Q: The target is a META domain-containing protein from Acetobacteraceae: MRRWLLAGLVLSATGCATQASYQRHVDGFIGQDATRLYLGWGAPMRMAPLPGGGLAVSFLSNVLASPGFGWRGCETTFILDQDGIVRLASFHGNNCLL

The starting binder is a nanobody, numbered sequentially along its chain: QVQLQESGGGLVQAGGSLRLSCAVSGSISDIYVLDWYRQAPGKQRELVASLWINGIRLYADSVKGRFTITRDNAKNTVYLQMNSLKPEDTAVYYCHAFAPASPDSDLLESYWGQGTQVTVSS

Here is the predicted structure of the unmutated complex.
């Protein structure tokens, strides 16, 4: 579980600045508690308890579905430890923008 | 699929205490987030307290130290103990939950109770 979350992101040249900016933004939550996530990100899309009492929490954002563009969106996942502190942040999607 | 029903609201004098209850249909242990929200007339609905499946508890700054969220799994009930009540705590209080739509889904759905009125007189 940890290893695939850390296996991370392969950035293309065109997307590097945008993806790097988004990663810096979500990494800004590392060290913060679950309150910041709930108040800042709203309704979680999914949650999964982890071994050791941690929690994975995912949020869906920047959803756009229109003719001619197809589906676009961003899923951001935070890993919380047993004390509710964010330890990792990752994302996937084709519309991960600030 | 999840049904929530609040009780325990009423009229109380400033400085008093009140305990709200929220009865949960189905198994409360399958609920990932249990919340209390409130909405005063003319104001937006706001989060008051939250209890997460891993034991994390969250409180709005305006109620920290005065309100406590707890759950009783045997009774399938979540509680909001409200102490040192102030007139500004007057609102309709709502029980809310995030839970999977089905046992096979990791996608969460939102469920709301009907609300219970709390009135704090000065």
């Amino acid at each position: 579980m940890r290893r695939w979350l850390l296996a991370g992101l392969v950035l293309s040249a065109t997307g590097c600045a945008t993806q790097a900016s988004y990663q810096r933004h979500v990494d800004g939550f590392i060290g913060q508690d679950a309150t910041r996530l709930y108040l800042g990100w709203g309704a979680p899309m999914r949650m999964a308890p982890l071994p050791g009492g941690g929690l994975a929490v995912s949020f869906l954002s920047n959803v756009l579905a229109s003719p001619g563009f197809g589906w676009r969106g961003c899923e951001t996942t935070f890993i919380l430890d047993q004390d509710g502190i964010v330890r990792l942040a990752s994302f996937h999607g084709n519309n991960c923008l600030l | 699929q999840v049904q929530l029903q609040e009780s325990g609201g009423g009229l109380v004098q400033a400085g008093g205490s009140l305990r709200l209850s929220c009865a949960v249909s189905g198994s409360i242990s399958d609920i990932y987030v249990l919340d209390w929200y409130r909405q005063a007339p003319g104001k937006q609905r706001e989060l008051v307290a939250s209890l997460w499946i891993n034991g994390i508890r969250l409180y709005a700054d305006s109620v920290k130290g005065r309100f406590t969220i707890t759950r009783d799994n045997a009774k399938n009930t979540v509680y909001l103990q409200m102490n040192s009540l102030k007139p500004e705590d007057t609102a309709v209080y709502y029980c809310h939950a995030f839970a999977p739509a089905s046992p096979d889904s990791d996608l969460l759905e939102s469920y709301w109770g009907q609300g219970t009125q709390v009135t704090v007189s000065s």

A: Every structure and binding effect discussed here is a computational prediction rather than a measurement.

Q: Would the binder changes Y32H, F98M and L107I together be considered affinity-maturing?

A: Yes, they are predicted to mature affinity, and all three are kept. In the binder's CDR1 loop, H32 rests against target M47 as the tyrosine does, and in CDR3, I107 retains the contact with target M45. Binder M98 still touches target A43 and P44 but gives up the phenylalanine's contact with Y38, while binder W52 loses target L80. These contacts do not explain the gain, and no single change can take the credit.

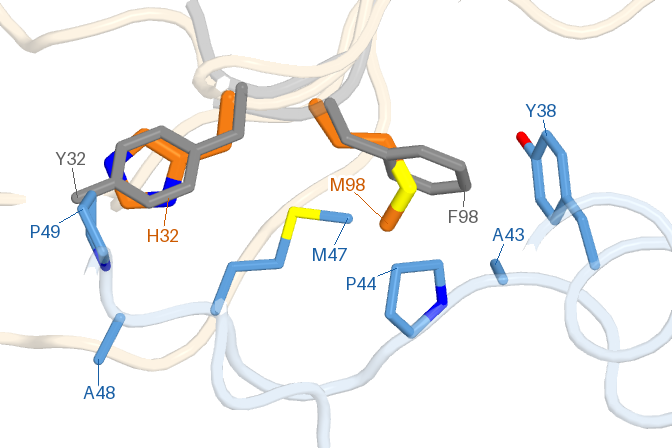
Binder changes F98M and Y32H appear near target Y38, A43, P44 and M47, with old side chains gray, new ones orange and target residues blue. Here and below, any dashes link polar atoms that lie close in one sampled model; the text goes by what most predictions agree on, which may be fewer bonds.

Q: Do D30S and E109S reduce the binder's affinity for the target?

A: No, they raise predicted affinity, and both carry forward. Neither position, in CDR1 and CDR3 respectively, touches the target consistently before or after. Elsewhere, binder N54 gains a hydrogen bond to the backbone of target G53, so removing two negative charges may help indirectly.

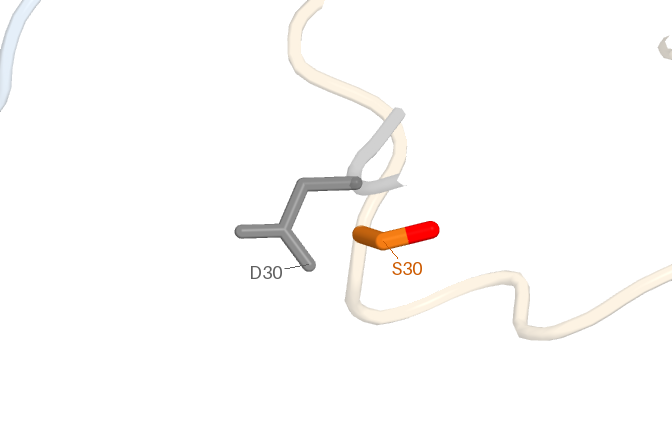
Binder change D30S is shown with no target residue near enough to draw.

Q: Does I53V leave the binder's affinity intact?

A: No, predicted affinity drops, so I53 stays. This CDR2 isoleucine grazes target M47, P49 and L55, whereas the shorter valine misses P49. Binder N54 also loses its hydrogen bond to target G53. These losses may outweigh the new contacts that binder D106 and L108 make with target M47.

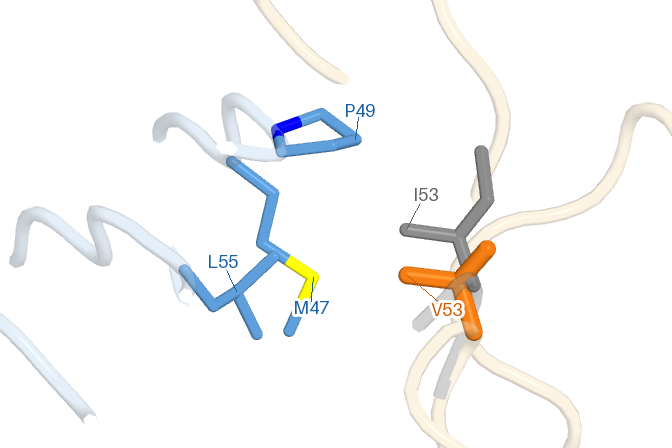
Binder change I53V is shown beside target M47, P49 and L55.

Q: If L58I and D106F were the only differences from the best design so far, would binding remain the same?

A: No, it would be expected to decrease, and neither is kept. Both side chains at CDR2 position 58 lie against target A34, T35 and Y38. In CDR3, D106F trades a salt bridge with target R46 for contact with target A48 and a backbone hydrogen bond to target M47. Losing the charge pair is a plausible cause, though L58I may contribute.

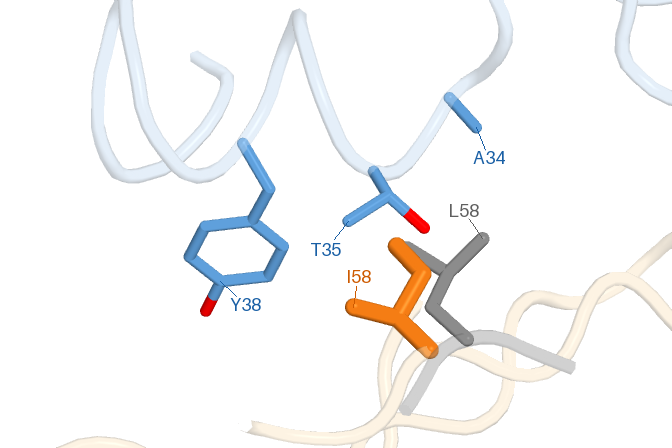
Binder change L58I is shown with target A34, T35 and Y38.

Q: Is the D35W mutant predicted to bind the target more strongly?

A: No, it appears to bind far more weakly and is dropped. Binder D35, in CDR1, sits against target Y38 and hydrogen-bonds to it. The mutant has no reliable modelled position on the target. Aspartate is a good partner for a tyrosine hydroxyl, whereas tryptophan lacks its accepting oxygens and is probably too bulky here.

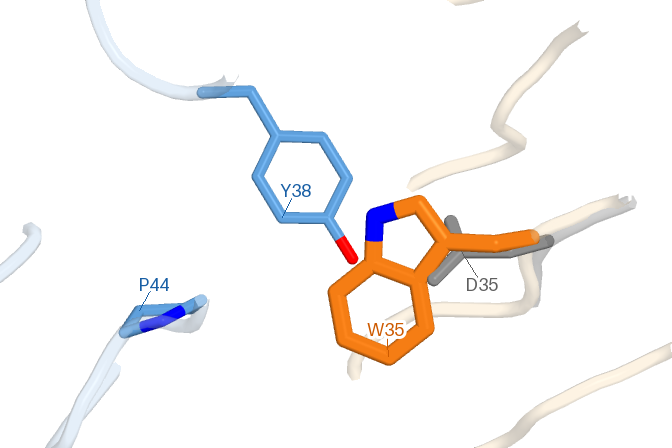
Binder change D35W is overlaid on the earlier design's pose, near target Y38 and P44.

Q: Would L58M count as an affinity-maturing change?

A: Yes, computed affinity improves, making this the best design so far. Methionine touches the same target residues as leucine, A34, T35 and Y38, while binder framework residue Y37 loses its hydrogen bond to target Y38. A flexible, unbranched chain may fit this helix more comfortably, but the contacts alone do not explain the gain.

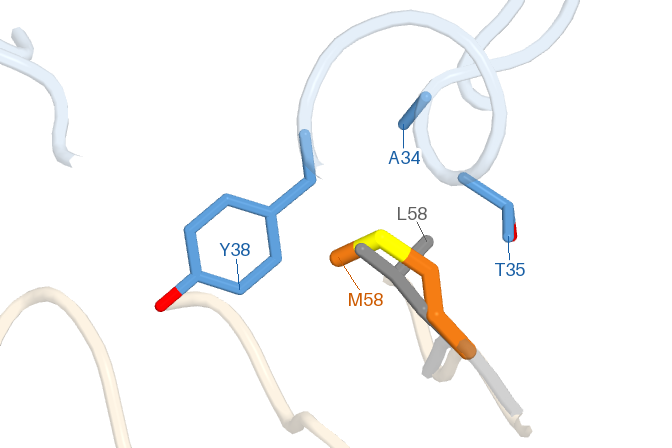
Binder change L58M is shown beside target A34, T35 and Y38.

Q: Does L108F reduce affinity for the target?

A: Yes, it sharply reduces predicted affinity, so L108 stays. This CDR3 leucine nestles against target P44, M45 and R46, and its backbone hydrogen-bonds to that of M45, on a target strand. The mutant cannot be placed with confidence. Backbone pairing needs a close approach, which a rigid aromatic ring may obstruct.

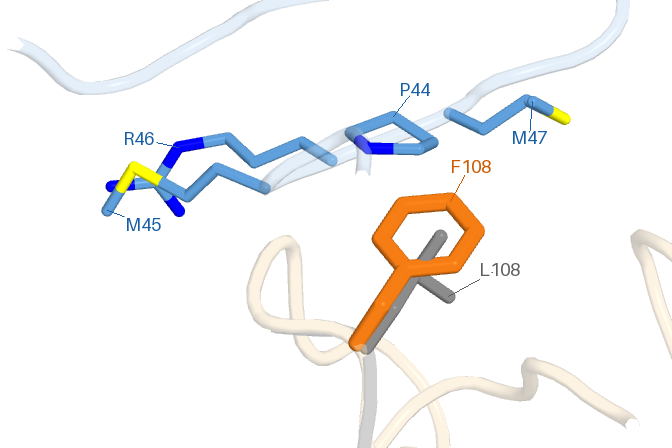
Binder change L108F is overlaid on the earlier design's pose, with target P44, M45, R46 and M47.

Q: Do W52F and I107T leave affinity intact?

A: No, predicted affinity falls steeply, and both are discarded. Binder W52, in CDR2, spans target A34, Y38, M47, L55 and V57, while binder I107 touches target M45. No dependable bound structure emerges for the mutant. A smaller ring and a more polar threonine could each weaken hydrophobic packing, but their effects cannot be separated.

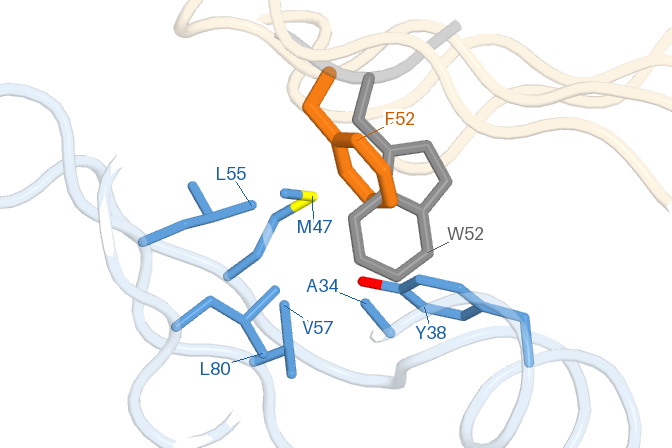
Binder change W52F is shown among target A34, Y38, M47, L55, V57 and L80.

Q: If I53Y, I107L and L108Q were the only differences from the best design so far, would binding stay the same?

A: No, it would be expected to decrease greatly, so none is kept. Beforehand, binder I53 touches target P49, binder I107 meets target M45, and binder L108 covers target P44 through R46. The mutant's contacts are uncertain. Polar glutamine may suit leucine's site poorly, although either accompanying change could also hurt.

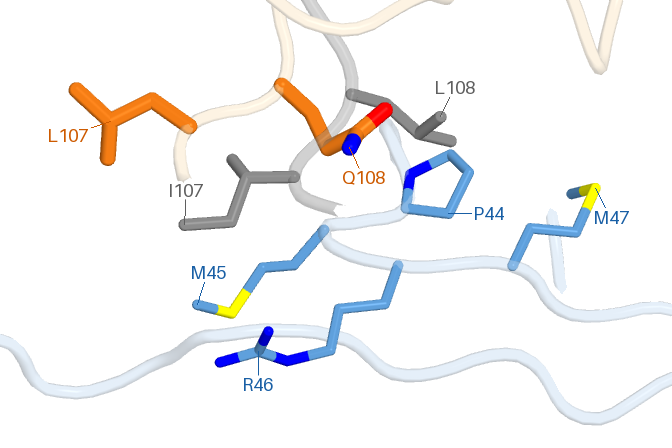
Binder changes L108Q and I107L are overlaid on the earlier design's pose, beside target P44 through M47.

Q: Is the I56L mutant predicted to bind more strongly?

A: Yes, it appears to, and it becomes the best design so far. At this CDR2 position, isoleucine touches target A34 and G84, while leucine touches only G84. Nearby, binder I53 gains contact with target M47. Moving the side chain's branch point may let the loop settle better against the target.

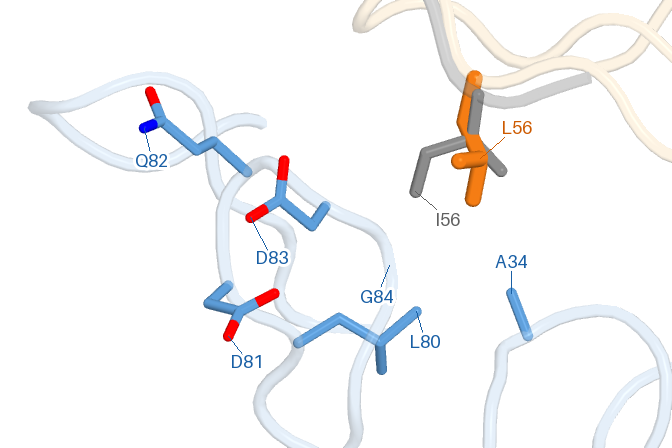
Binder change I56L is shown near target A34, L80, D83 and G84.

Q: Would D106P be considered an affinity-maturing change?

A: No, it severely erodes predicted affinity, and D106 stays. The binder's aspartate lies against target R46 and forms a salt bridge with it, while the mutant has no trustworthy placement. Proline removes the negative charge and restricts the backbone, either of which could unsettle CDR3.

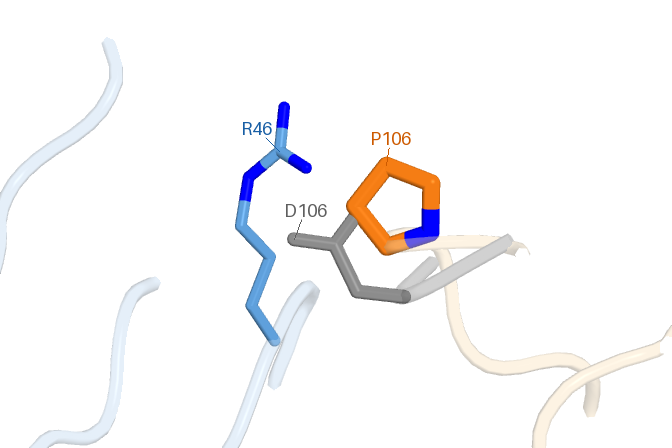
Binder change D106P is overlaid on the earlier design's pose, next to target R46.

Q: Do D35V, M58F and L108F reduce the binder's affinity?

A: Yes, computed affinity is much lower, and all three are dropped. Beforehand, binder D35 hydrogen-bonds to target Y38, binder M58 touches target A34 and T35, and binder L108 pairs with the backbone of target M45. Where the mutant sits is unclear. Valine's side chain cannot hydrogen-bond, and L108F is already unfavorable alone, so this says little about M58F.

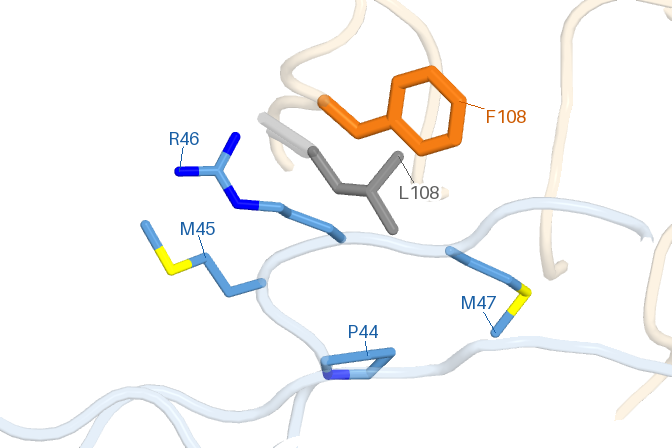
Binder change L108F is laid onto the earlier design's pose, near target P44 through M47.

Q: Do S50I and L108T leave binding affinity intact?

A: No, predicted affinity drops a long way, so neither carries forward. Binder S50, in CDR2, lies against target Y38, and binder L108 against target P44 through R46. The mutant yields no reliable complex. Isoleucine might crowd the tyrosine, or threonine might cover the strand too poorly.

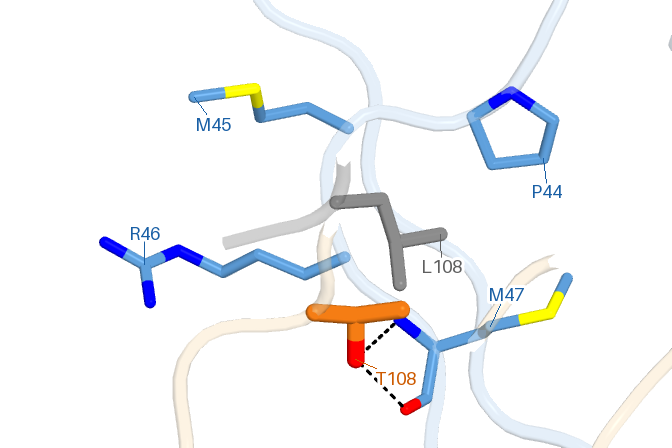
Binder change L108T is shown with target P44, M45, R46 and M47.

Q: If N54H were the only difference from the best design so far, would binding remain the same?

A: No, it is predicted to decrease greatly, and N54 stays. In CDR2, histidine keeps the hydrogen bond to the backbone of target G53 but leans on target P49 and G53 instead of L55. Binder H32 loses a hydrogen bond to the backbone of target M47, binder I53 loses contact with that methionine, and binder L47 loses target L39. The larger ring seems to shift the interface, and new contacts from binder Y37, I53 and D106 apparently fail to compensate.

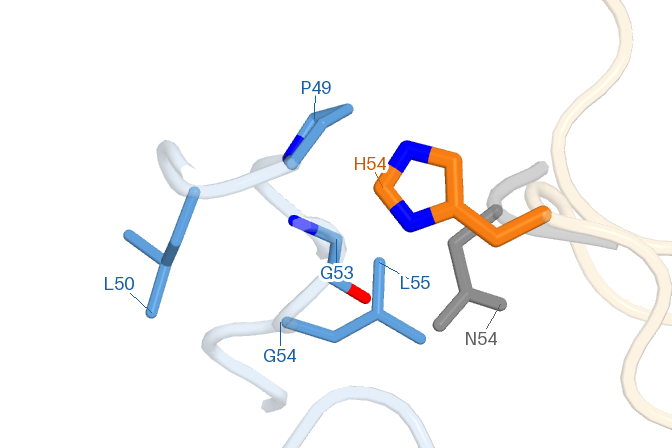
Binder change N54H is shown near target P49, G53 and L55.

Q: Is the I107L mutant predicted to bind the target more strongly?

A: No, it appears to bind more weakly, so I107 stays. Restoring the original CDR3 leucine keeps contact with target M45 and adds target R46, but binder I53 loses target M47. Isoleucine branches next to the backbone and may better support an extended shape along the target strand. An added contact is not necessarily an improvement.

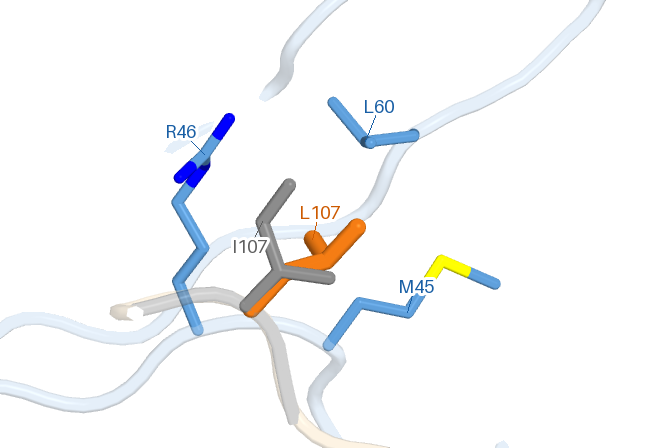
Binder change I107L is shown with target M45, R46 and L60.

Q: Would D35E, N54D and L108V together be affinity-maturing?

A: No, they heavily erode predicted affinity, and none is kept. Binder D35, N54 and L108 hydrogen-bond to target Y38, G53 and M45 respectively, and the mutant's arrangement is too uncertain to show what survives. A longer acid, a new charge and a shorter hydrophobic chain look like modest changes, but any could disturb a close fit.

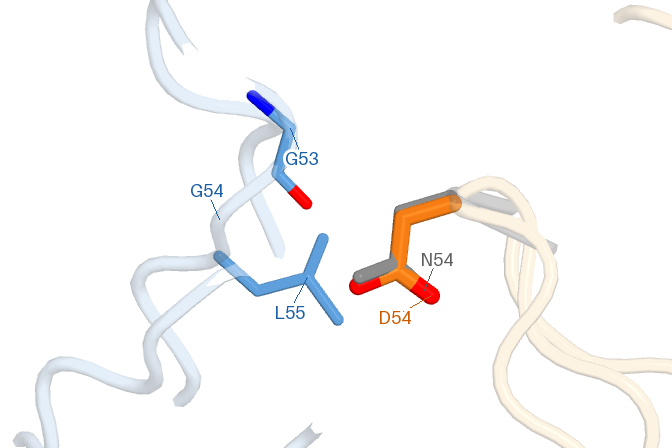
Binder change N54D is overlaid on the earlier design's pose, beside target G53, G54 and L55.

Q: Which design is best overall?

A: It carries D30S, Y32H, I56L, L58M, F98M, L107I and E109S, has a confidently modelled interface, and is predicted to bind far better than the starting nanobody. Its sequence is: QVQLQESGGGLVQAGGSLRLSCAVSGSISSIHVLDWYRQAPGKQRELVASLWINGLRMYADSVKGRFTITRDNAKNTVYLQMNSLKPEDTAVYYCHAMAPASPDSDILSSYWGQGTQVTVSS

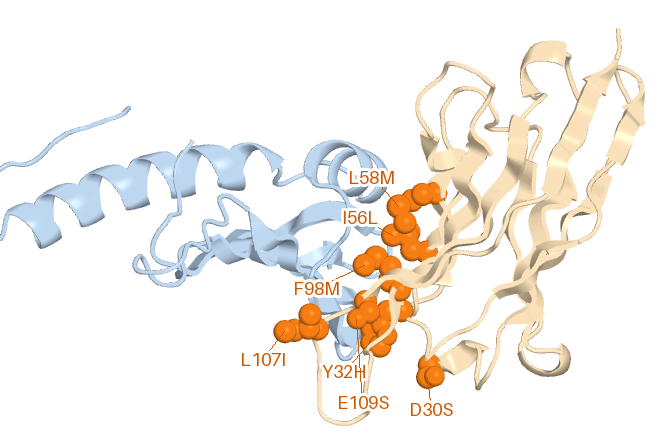
The whole final complex shows the target in pale blue and the binder in pale orange, with side chains that differ from the start as orange spheres.

Q: What does this target want from a binder?

A: The predictions favor a hydrophobic center with well-placed polar partners. Binder W52 spreads a large ring over target A34, Y38, M47 and L55, while binder H32, V33 and I53 also gather around target M47. Along the target strand, they favor binder isoleucine at 107, leucine at 108 with its backbone paired to target M45, and aspartate at 106 facing target R46. Binder D35 and N54 supply compact hydrogen-bonding groups for target Y38 and G53. Nonpolar binder L56 and M58 each help individually, whereas H32, M98, S30 and S109 are supported only in combinations.

The predictions argue against bulky rings at binder positions 35, 54 and 108, proline at 106, and shortening I53. Every mutant that replaces binder D35, D106 or L108 is predicted to bind more weakly, though most of these carry other changes too.